# Reading an antibody interface on a Chloroflexota DUF433 domain-containing protein

The target is a DUF433 domain-containing protein from Chloroflexota.

Target sequence: MTIERTTHPYIIRNTAIYAGEPIIEGTRTTVRHVILLFQSGQDPEEIADSQHLSLAQVYDAISYFYDHEEEIRHYISHGE

Starting antibody, each chain numbered sequentially from its first residue: VH: EVQLVESGGGLVQPGGSLRLSCAASGYLSDDFLLHWVRQAPGKGLEWVGMIPWEWLFRRFNPNFKDRFTISADTSKNTAYLQMNSLRAEDTAVYYCATSNTKINALDYWGQGTLVTVSS VL: DIQMTQSPSSLSASVGDRVTITCKSSQSIYSLYRKRNRLAWYQQKPGKAPKLLIYWASTLQSGVPSRFSGSGSGTDFTLTISSLQPEDFATYYCQQSYGSSYTFGQGTKVEIK

Modelled complex:
């Protein structure tokens, strides 16, 4: 397995988890999943509660999405 | 202003299945969310679940997760509620309703369609 | 899940009366992101679909008469009708949109005295 750090302190890639899709470090929660919840009308603190994450982790995932929008939109379109 | 029309209700035997449709028309914003809400005769409102139009990601009331599925066909501006393994307590008027991420409240409602589960 | 409890379950009132309905959530429904409470009020007449009256606890929906108002914060919320009109005899529901499931109060029936 290979862990690849990003410029976002809570976001990593792990080649053993979802083929390296960006995840929140220490979890199996993808940036993609956080964004889908956010777009379904859940606010950051609701996502934090439901996914057992800190607000910092949730906001970092949202920030990562806006820095890497094309990448995450690709996972949304092709990850299913 | 959005118009919603439900269809597909009717009489079904316990254990049966039924698919409800919700046809949407009018202005559909990019953050449009479609919900199903039901109301048993003489009872209050119960949220079934929702699907965001653009992302087609689903959220469900856990009470329905195993038996009900929400889907949408955006080319037809239509959402669906697939109901399986129906029970007498599923007898209700089923409404579709809309929200968006700006207000997170159910601002437009259809007329409802009656589902009766009876032997 | 967040439970919503309305009181009273029913009330009888006359045209012109001031009517107050309360709604209590089992936990705070205040959104830090929105700086607002994620609570809505609906009116439902027999045989009709519900109609949105108020969202974010106190914001009046377009087309709703100004005699309707909402207040409250955190867990305790109130719908007020300042001067009841004949068309206001209906059942009223509160609803939270904070949690992973939306939930409604059990309803308050407002009847003519």
């Amino acid at each position: 397995m290979t862990i690849e750090r990003t410029t976002h302190p809570y976001i990593i890639r792990n080649t053993a988890i979802y083929a390296g899709e960006p995840i929140i470090e220490g979890t199996r929660t993808t940036v993609r999943h956080v964004i889908l919840l956010f777009q379904s009308g859940q606010d950051p603190e609701e996502i934090a509660d439901s996914q057992h994450l800190s607000l910092a982790q949730v906001y970092d995932a949202i920030s990562y999405f806006y820095d890497h929008e094309e990448e995450i939109r690709h996972y949304i379109s092709h990850g299913e | 202003e959005v118009q919603l029309v439900e269809s597909g209700g009717g009489l079904v035997q316990p254990g049966g299945s039924l698919r409800l449709s919700c046809a949407a028309s009018g202005y559909l914003s990019d953050d449009f969310l479609l919900h199903w809400v039901r109301q048993a005769p003489g009872k209050g409102l119960e949220w079934v679940g929702m699907i965001p139009w653009e992302w087609l990601f689903r959220r469900f009331n856990p009470n329905f997760k195993d038996r009900f599925t929400i889907s949408a066909d955006t080319s037809k501006n239509t959402a669906y509620l697939q109901m399986n393994s129906l029970r007498a307590e599923d007898t209700a008027v089923y409404y579709c309703a809309t929200s968006n991420t700006k207000i997170n409240a159910l601002d437009y409602w259809g007329q409802g369609t009656l589902v009766t589960v009876s032997s | 899940d967040i439970q919503m409890t309305q009181s009273p379950s029913s009330l009888s009132a006359s045209v012109g009366d001031r009517v107050t309905i309360t709604c209590k959530s089992s936990q705070s429904i205040y959104s830090l992101y929105r700086k607002r409470n994620r609570l809505a009020w609906y009116q439902q007449k027999p045989g009709k679909a519900p109609k949105l009256l108020i969202y974010w606890a106190s914001t009046l929906q377009s087309g709703v008469p100004s005699r309707f108002s909402g207040s409250g914060s955190g867990t305790d919320f109130t719908l007020t009708i300042s001067s009841l009109q004949p068309e206001d005899f209906a059942t009223y529901y509160c609803q939270q949109s904070y949690g992973s499931s939306y939930t409604f109060g059990q309803g308050t029936k407002v009847e003519i005295k």

The structures here, and every statement about how well a variant binds, come from computation; nothing was measured at the bench.

## Heavy-chain Pro52Tyr

Problem: Heavy-chain Pro52 sits in CDR-H2, against the target's Ser40. The change is Pro52Tyr, tried on the starting antibody. What does a large aromatic side chain do where a small, rigid one stood?

Solution: Predicted binding is much stronger, and this variant becomes the running best. Pro52 touches only Ser40, while Tyr52 packs against both Gln39 and Ser40. Nearby, heavy-chain Phe57 and Thr101 also gain contact with Ser40, and Thr101 reaches Gly41. Met50 and Arg59 give up their packing on Ser40, so the gain is not uniform. A likely reason is that the larger tyrosine covers more of the target's surface.

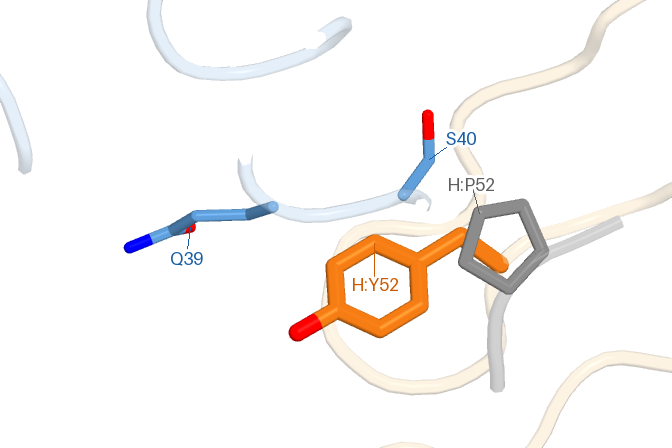
Heavy-chain Pro52Tyr, with the old side chain in gray, the new one in orange and the target's Gln39 and Ser40 in blue. Dashes in these pictures mark polar contacts in a single prediction; only those that persist from model to model count as bonds in the text.

## Heavy-chain Phe57Lys + Arg59Gln, light-chain Leu32Glu

Problem: Two of these changes are in CDR-H2 and one is in CDR-L1. Phe57 lies on the target's helical surface, Arg59 is close by, and light-chain Leu32 is near the target's Glu45. Can polar and charged side chains serve here?

Solution: Predicted binding is much weaker, so the running best keeps Phe57, Arg59 and Leu32. Phe57 packs on His33, Leu36, Leu37 and Ser40; Lys57 keeps only Leu36 and adds a hydrogen bond to His33. Arg59 loses its hydrogen bond to the backbone of Ser40, and Gln59 bonds to Gln42 instead. At light-chain 32 the antibody's own backbone still bonds to Glu45. The lost greasy contact at 57 may matter most, but three changes came together and none can be blamed alone.

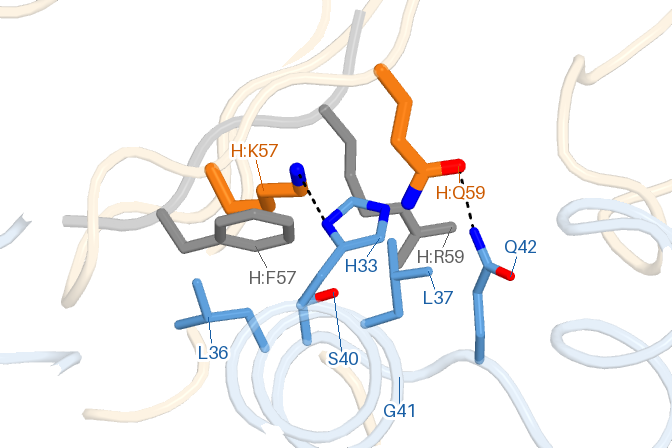
Heavy-chain Phe57Lys and Arg59Gln, with the target's His33, Leu36, Leu37, Ser40, Gly41 and Gln42.

## Heavy-chain Phe57Leu + Asn104His, light-chain Gly99Ser

Problem: Suppose position 57 stays greasy but loses its ring. Alongside Phe57Leu, this variant carries Asn104His in CDR-H3 and Gly99Ser in CDR-L3. Is hydrophobic character enough?

Solution: Much weaker predicted binding is the answer for the group, and the running best stands. Leu57 holds on to Leu36 but loses His33, Leu37 and Ser40. His104 does better than the asparagine it replaces, packing on Gly41 and bonding to its backbone, while light-chain position 99 stays at the fringe near Glu46. The new contacts at 104 evidently do not rescue the variant. Leucine's smaller side chain plausibly covers too little, though this mixture cannot prove it.

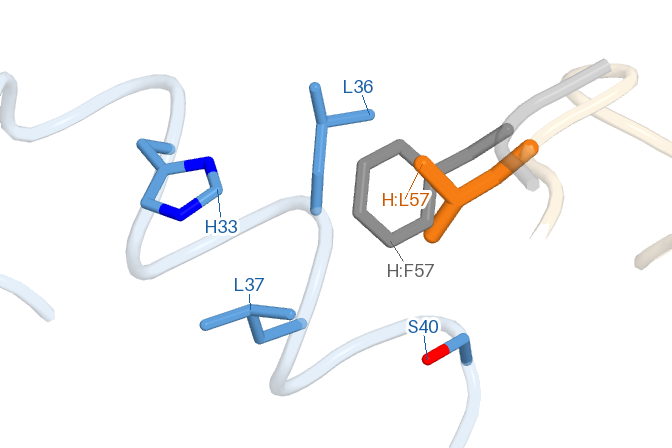
Heavy-chain Phe57Leu, with the target's His33, Leu36, Leu37 and Ser40.

## Heavy-chain Phe57Ile

Problem: Now position 57 changes alone, to isoleucine, another greasy side chain without a ring. With nothing else altered, what does the phenylalanine itself contribute?

Solution: A great deal, it seems: predicted binding is much weaker, and Phe57 stays in the running best. The phenylalanine spans His33, Leu36, Leu37 and Ser40. For Ile57 the model gives no reliable placement, so there are no new contacts to compare. The result still isolates the position. Isoleucine is hydrophobic too, so the inference is that the size or aromaticity of phenylalanine counts here.

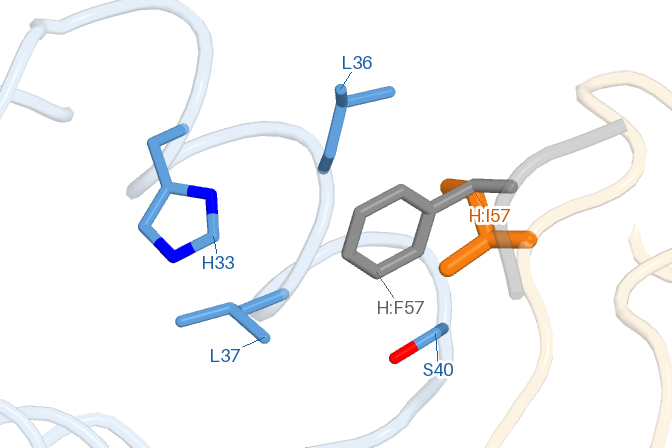
Heavy-chain Phe57Ile, with the target's His33, Leu36, Leu37 and Ser40.

## Heavy-chain Asn104Leu, light-chain Lys35Arg + Arg38Lys

Problem: Heavy-chain Asn104 grazes the target's Gly41. Light-chain Lys35 has no steady contact, and light-chain Arg38 faces acidic residues from CDR-L1. Two of the changes swap one positive charge for another. Does anything shift?

Solution: Predicted binding is stronger, and all three changes carry forward into a new running best. Lys38 keeps what Arg38 had, a hydrogen bond to the backbone of Gly41 and a salt bridge with Asp43, and adds a salt bridge with Glu46. Leu104 still only grazes Gly41, and Arg35 still touches nothing steadily. Elsewhere, heavy-chain Trp55 gains Ser77 and Thr101 loses Gly41. A positive charge suits the acidic pair at 38, but the credit belongs to the set.

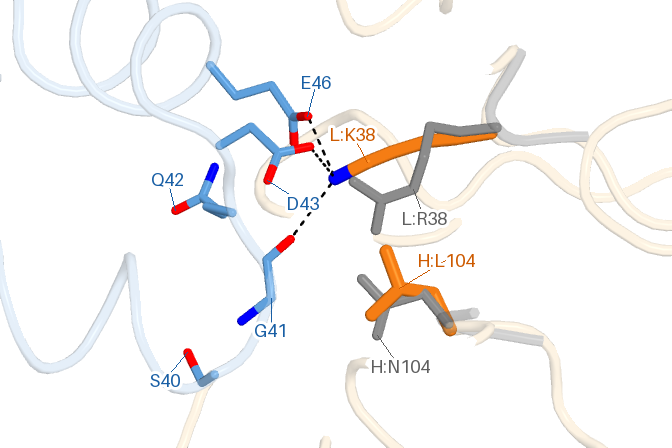
Light-chain Arg38Lys and heavy-chain Asn104Leu, with the target's Ser40, Gly41, Gln42, Asp43 and Glu46.

## Heavy-chain Leu33Asn

Problem: Leu33, in CDR-H1, rests against the target's Ser40. Would a polar side chain be a better partner for a serine?

Solution: Predicted binding is essentially unchanged, so the running best keeps Leu33. The packing on Ser40 gives way to a hydrogen bond from Asn33 to the backbone of Ser40. One modest contact appears to replace another, which would fit the level result.

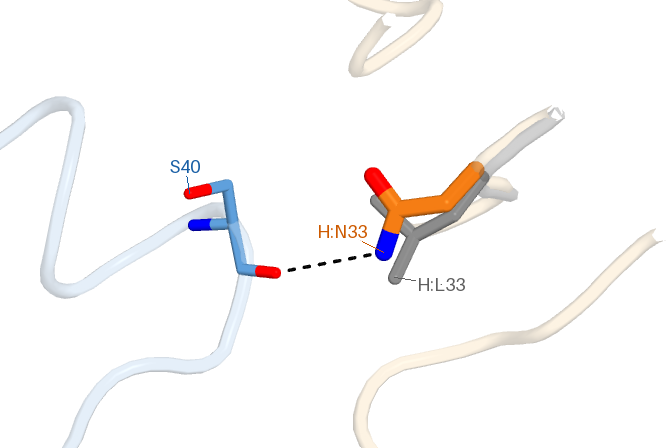
Heavy-chain Leu33Asn, with the target's Ser40.

## Heavy-chain Thr101Ser, light-chain Tyr33Arg + Arg34Thr

Problem: Light-chain Tyr33 and Arg34 are neighbours in CDR-L1, one aromatic and one positive. Here the positive charge moves from 34 to 33, and heavy-chain Thr101 in CDR-H3 is trimmed to serine. Does it matter which position holds the charge?

Solution: Predicted binding is weaker, and the running best is retained. Tyr33 packs on Phe38, Asp43 and Pro44; Arg33 keeps Phe38 and forms a salt bridge with Asp43. Thr34 loses Arg34's contacts with Asp43 altogether. Ser101 still packs on Ser40 and adds a hydrogen bond to the backbone of Gln39. Since a salt bridge with Asp43 survives, the lost aromatic packing may be part of the cost, but the three changes are not separated.

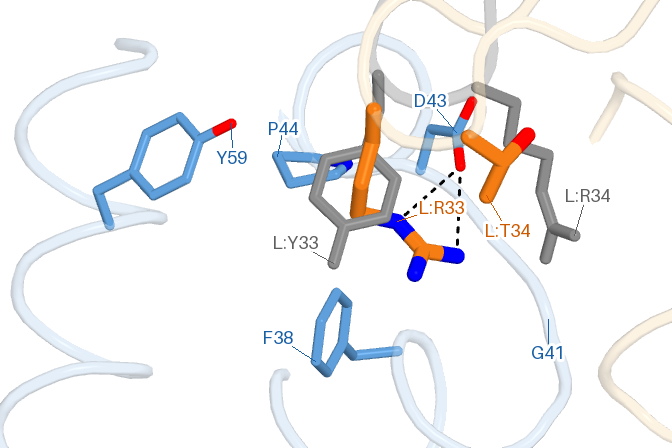
Light-chain Tyr33Arg and Arg34Thr, with the target's Phe38, Gly41, Asp43, Pro44 and Tyr59.

## Heavy-chain Trp55Tyr

Problem: Trp55 in CDR-H2 packs on Leu36, Ile76 and Ser77 and hydrogen-bonds to Gln39. Is the full width of tryptophan needed?

Solution: Apparently not, since predicted binding is about level; the running best keeps Trp55. Tyr55 still packs on Leu36 and Ile76 but loses Ser77 and the bond to Gln39. The two hydrophobic contacts that remain may be the ones that count.

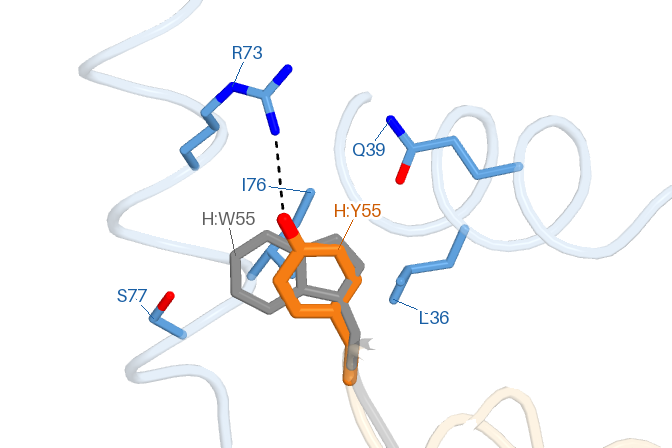
Heavy-chain Trp55Tyr, with the target's Leu36, Gln39, Arg73, Ile76 and Ser77.

## Heavy-chain Leu33Asn + Trp55Phe, light-chain Arg34His

Problem: Leu33Asn returns, now with a smaller aromatic at heavy-chain 55 and histidine in place of light-chain Arg34. Do these changes combine quietly?

Solution: Far from it: predicted binding is much weaker, and the running best does not move. Phe55 keeps Leu36 and Ile76, much as tyrosine does. Asn33 hardly reaches Ser40 this time, and Thr101 loses Ser40 as well. His34 keeps a hydrogen bond to Asp43 but not Arg34's salt bridge. Leu33Asn alone was neutral, so suspicion leans towards the weaker charge pairing at 34, without proof.

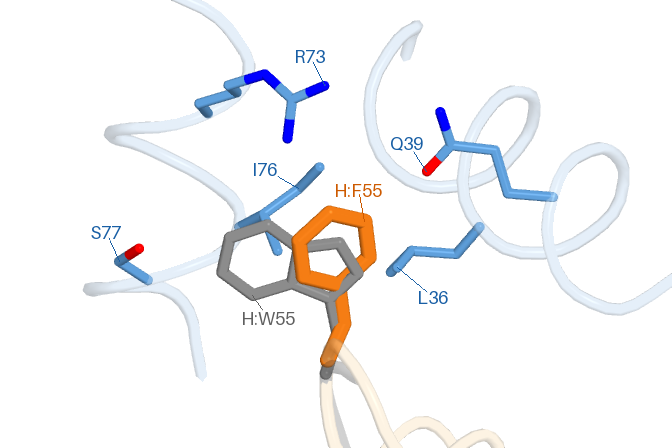
Heavy-chain Trp55Phe, with the target's Leu36, Gln39, Arg73, Ile76 and Ser77.

## Heavy-chain Phe57Asn, light-chain Leu32Met + Lys38Ile

Problem: This variant puts a polar side chain at heavy-chain 57 and a greasy one at light-chain 38, where lysine faces acids. Leu32Met is a milder swap. What happens when the chemistry at 57 and 38 is reversed?

Solution: Predicted binding is much weaker, and the running best holds. Asn57 bonds to the backbone of Leu36 and packs on that residue, but loses His33 and Leu37. Ile38 loses every steady contact, including the salt bridges with Asp43 and Glu46. Light-chain Arg34 gains a bond to the backbone of Gly41, and the backbone at Met32 bonds to Glu45. An uncharged side chain cannot replace lysine's salt bridges, though the loss at 57 is mixed in with that.

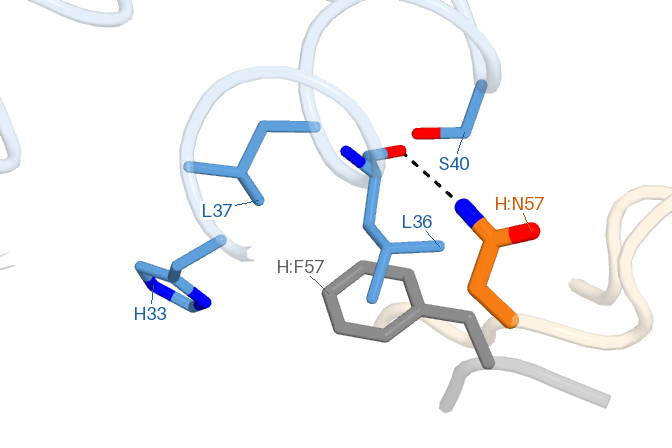
Heavy-chain Phe57Asn, with the target's His33, Leu36, Leu37 and Ser40.

## Light-chain Tyr33Phe

Problem: Tyrosine and phenylalanine differ by one hydroxyl group. Does light-chain Tyr33 need it?

Solution: There is no real difference in predicted binding, and the running best keeps Tyr33. Phe33 packs on the same Phe38, Asp43 and Pro44. The aromatic ring probably does most of the work.

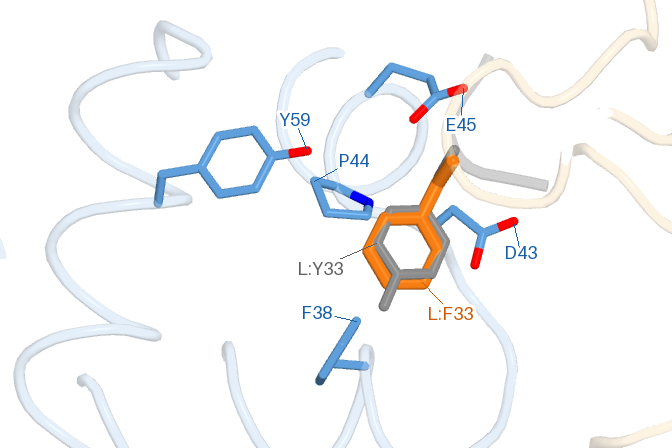
Light-chain Tyr33Phe, with the target's Phe38, Asp43, Pro44, Glu45 and Tyr59.

## Heavy-chain Leu104Met

Problem: Leu104 in CDR-H3 only brushes Gly41. Can a longer, more flexible side chain make more of the spot?

Solution: Predicted binding stays about the same, so Leu104 remains in the running best. Met104 does pack on Gly41, yet the added contact brings no visible benefit. Glycine has no side chain to grip, which may limit the gain.

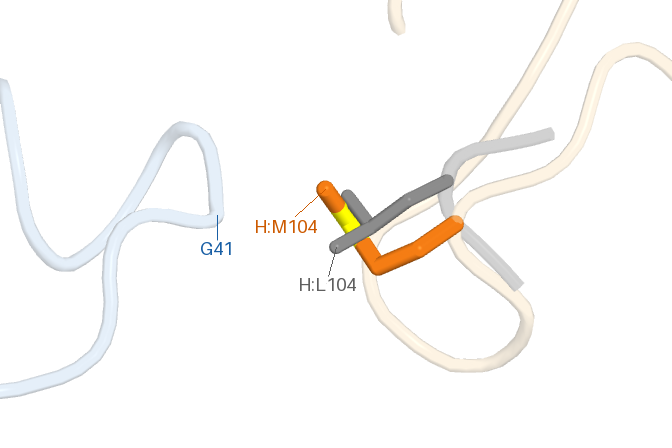
Heavy-chain Leu104Met, with the target's Gly41.

## Heavy-chain Tyr52Asn

Problem: Tyr52 packs on Gln39 and Ser40, both polar residues. Would a small polar side chain do as well?

Solution: Predicted binding is weaker, and the running best keeps Tyr52. Asn52 bonds to the backbone of Gln39 but loses the packing on both residues. Around it, heavy-chain Glu54 forms a salt bridge with the target's Arg73, and Trp55 packs on Gln39 and Arg73. In exchange, Trp55 loses Ser77 and its bond to Gln39, and Thr101 loses Ser40. The new polar contacts seem not to repay the lost aromatic surface.

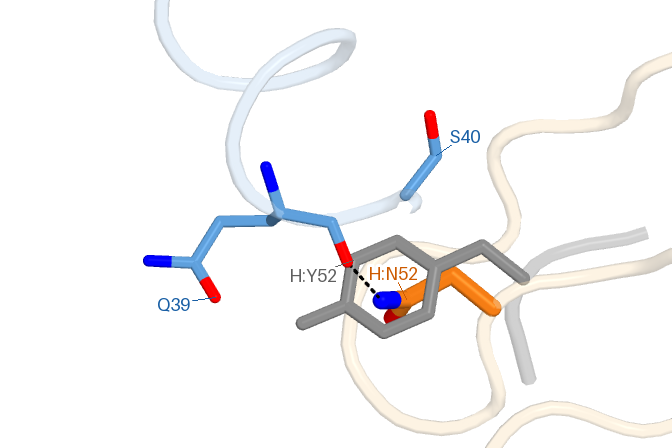
Heavy-chain Tyr52Asn, with the target's Gln39 and Ser40.

## Heavy-chain Trp55Lys + Phe57Leu, light-chain Leu32Val

Problem: Both large aromatics of CDR-H2 go at once, and light-chain Leu32 becomes valine. Can the rest of the interface carry the load?

Solution: Predicted binding is much weaker, so the running best is untouched. Lys55 still lies along Leu36 and Ile76 but loses Ser77 and the bond to Gln39. Leu57 keeps Leu36 and Leu37 but not His33. The backbone at Val32 bonds to Glu45, and Thr101 gains Gly41. Loss of aromatic surface is the likely theme, with the shares of 55 and 57 unresolved.

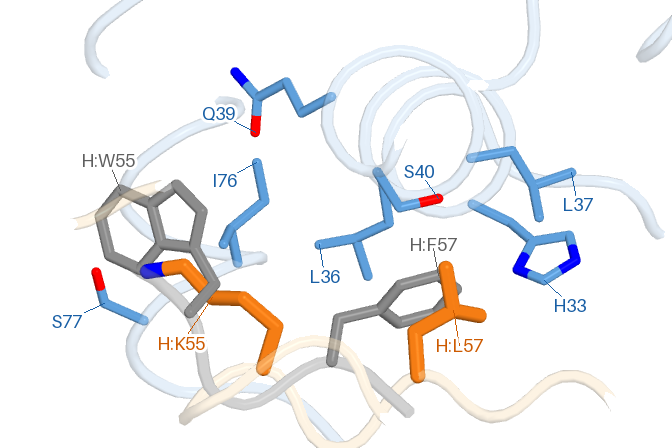
Heavy-chain Trp55Lys and Phe57Leu, with the target's His33, Leu36, Leu37, Gln39, Ser40, Ile76 and Ser77.

## Heavy-chain Leu33Asn + Glu54Lys + Leu106Met

Problem: Leu33Asn appears again, with two changes at positions that have no steady contact: Glu54 in CDR-H2 and Leu106 in CDR-H3. Lys54 would bring a positive charge near the target's Arg73. Help or hindrance?

Solution: Predicted binding is stronger, and the three changes together form the new running best. Asn33 bonds to the backbone of Ser40. Lys54 does sit near Arg73, where two positive charges should repel, and Met106 touches nothing steadily. Trp55 also loses Ser77. The contacts therefore do not explain the gain, and it cannot be assigned to any one change.

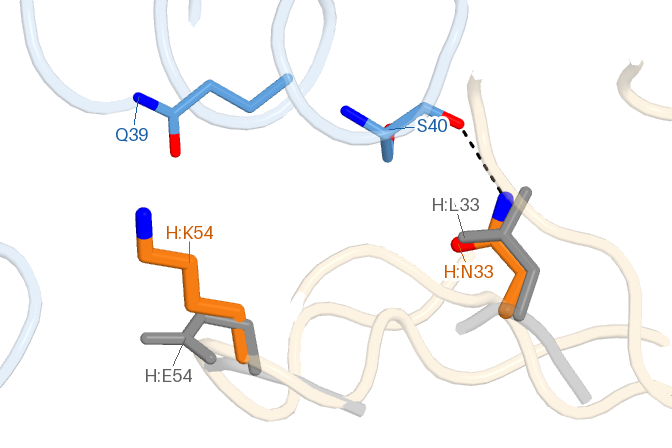
Heavy-chain Leu33Asn and Glu54Lys, with the target's Gln39 and Ser40.

## Heavy-chain Phe57Tyr + Leu104Tyr, light-chain Ser31Gly

Problem: Position 57 keeps its ring and gains a hydroxyl. Leu104 also becomes tyrosine, and light-chain Ser31 in CDR-L1, which hydrogen-bonds to Asp43, loses its side chain. Does keeping the aromatic at 57 suffice?

Solution: Not in this company: predicted binding is much weaker, and the running best stays. Tyr57 packs on the same His33, Leu36 and Leu37. Tyr104 packs on Gly41 and bonds to Asp43. Gly31 loses the bond to Asp43, and light-chain Arg34 loses its packing there. The hydroxyl at 57 may sit poorly against greasy neighbours, but the contacts do not settle which change does the harm.

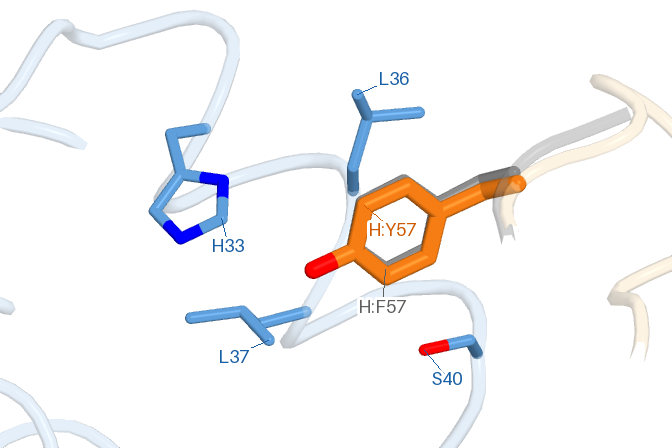
Heavy-chain Phe57Tyr, with the target's His33, Leu36, Leu37 and Ser40.

## Heavy-chain Arg59Asn, light-chain Ser31Asn + Arg34His

Problem: Three polar positions change but stay polar. Arg59 packs on Gln42, while light-chain Ser31 and Arg34 both engage Asp43. Can more hydrogen bonding make up for less positive charge?

Solution: Predicted binding is much weaker, and the running best is kept. Asn59 only skims Leu37 and Gln42. Asn31 gains ground, bonding to both Asp43 and Glu46, and His34 bonds to and packs on Asp43 without a salt bridge. Light-chain Tyr33 loses Phe38 and Asp43, while Leu104 packs on Gly41 and the backbone at light-chain Gly99 bonds to Glu46. Reduced positive charge beside the target's acids is a plausible cause, though not an isolated one.

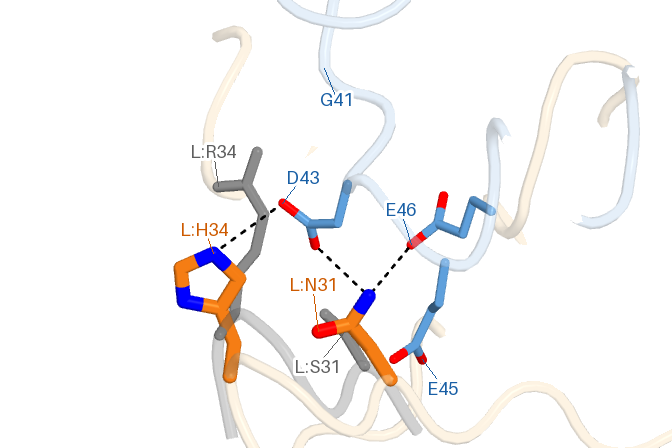
Light-chain Ser31Asn and Arg34His, with the target's Gly41, Asp43, Glu45 and Glu46.

## The overall best

The overall best is the variant that added heavy-chain Leu33Asn + Glu54Lys + Leu106Met. It also carries heavy-chain Pro52Tyr and Asn104Leu and light-chain Lys35Arg + Arg38Lys. Its predicted binding is much stronger than that of the starting antibody.

Final antibody: VH: EVQLVESGGGLVQPGGSLRLSCAASGYLSDDFNLHWVRQAPGKGLEWVGMIYWKWLFRRFNPNFKDRFTISADTSKNTAYLQMNSLRAEDTAVYYCATSNTKILAMDYWGQGTLVTVSS VL: DIQMTQSPSSLSASVGDRVTITCKSSQSIYSLYRRRNKLAWYQQKPGKAPKLLIYWASTLQSGVPSRFSGSGSGTDFTLTISSLQPEDFATYYCQQSYGSSYTFGQGTKVEIK

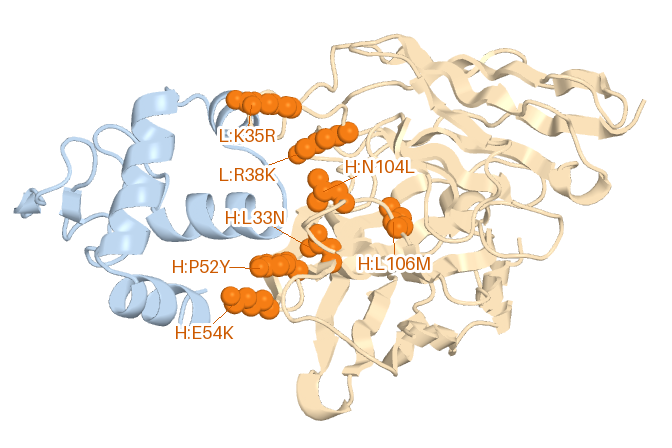
The whole final complex, with the target in pale blue, the antibody in pale orange and the side chains that differ from the start as orange spheres.

## What this target wants from a binder

The predictions favor a heavy chain that lays aromatic side chains on the target's helical surface. Heavy-chain 57 is the firmest case: phenylalanine covers His33, Leu36 and Leu37, and isoleucine alone costs a great deal. Lysine, leucine, asparagine and tyrosine there all appear in much weaker variants, though always with other changes. At 52, tyrosine is favored over both proline and asparagine. At 55, tryptophan and tyrosine are about equal, so a large aromatic touching Leu36 and Ile76 seems sufficient.

The light chain faces acids, Asp43, Glu45 and Glu46, and the predictions favor positive charge there. Arginine at 34 is absent only from variants with weaker predicted binding, and lysine or arginine at 38 can pair with the acids; both lessons rest on combined changes. At light-chain 33 an aromatic ring serves, with or without its hydroxyl. Light-chain Ser31 is best left alone, since both variants that alter it do much worse, again in mixed company.

Heavy-chain 33 and 104 tolerate some variation. What the predictions warn against is replacing the ring at heavy-chain 57, shrinking the tyrosine at 52, or stripping positive charge from the light chain. They also show that a new hydrogen bond does not reliably repay lost packing or a lost salt bridge.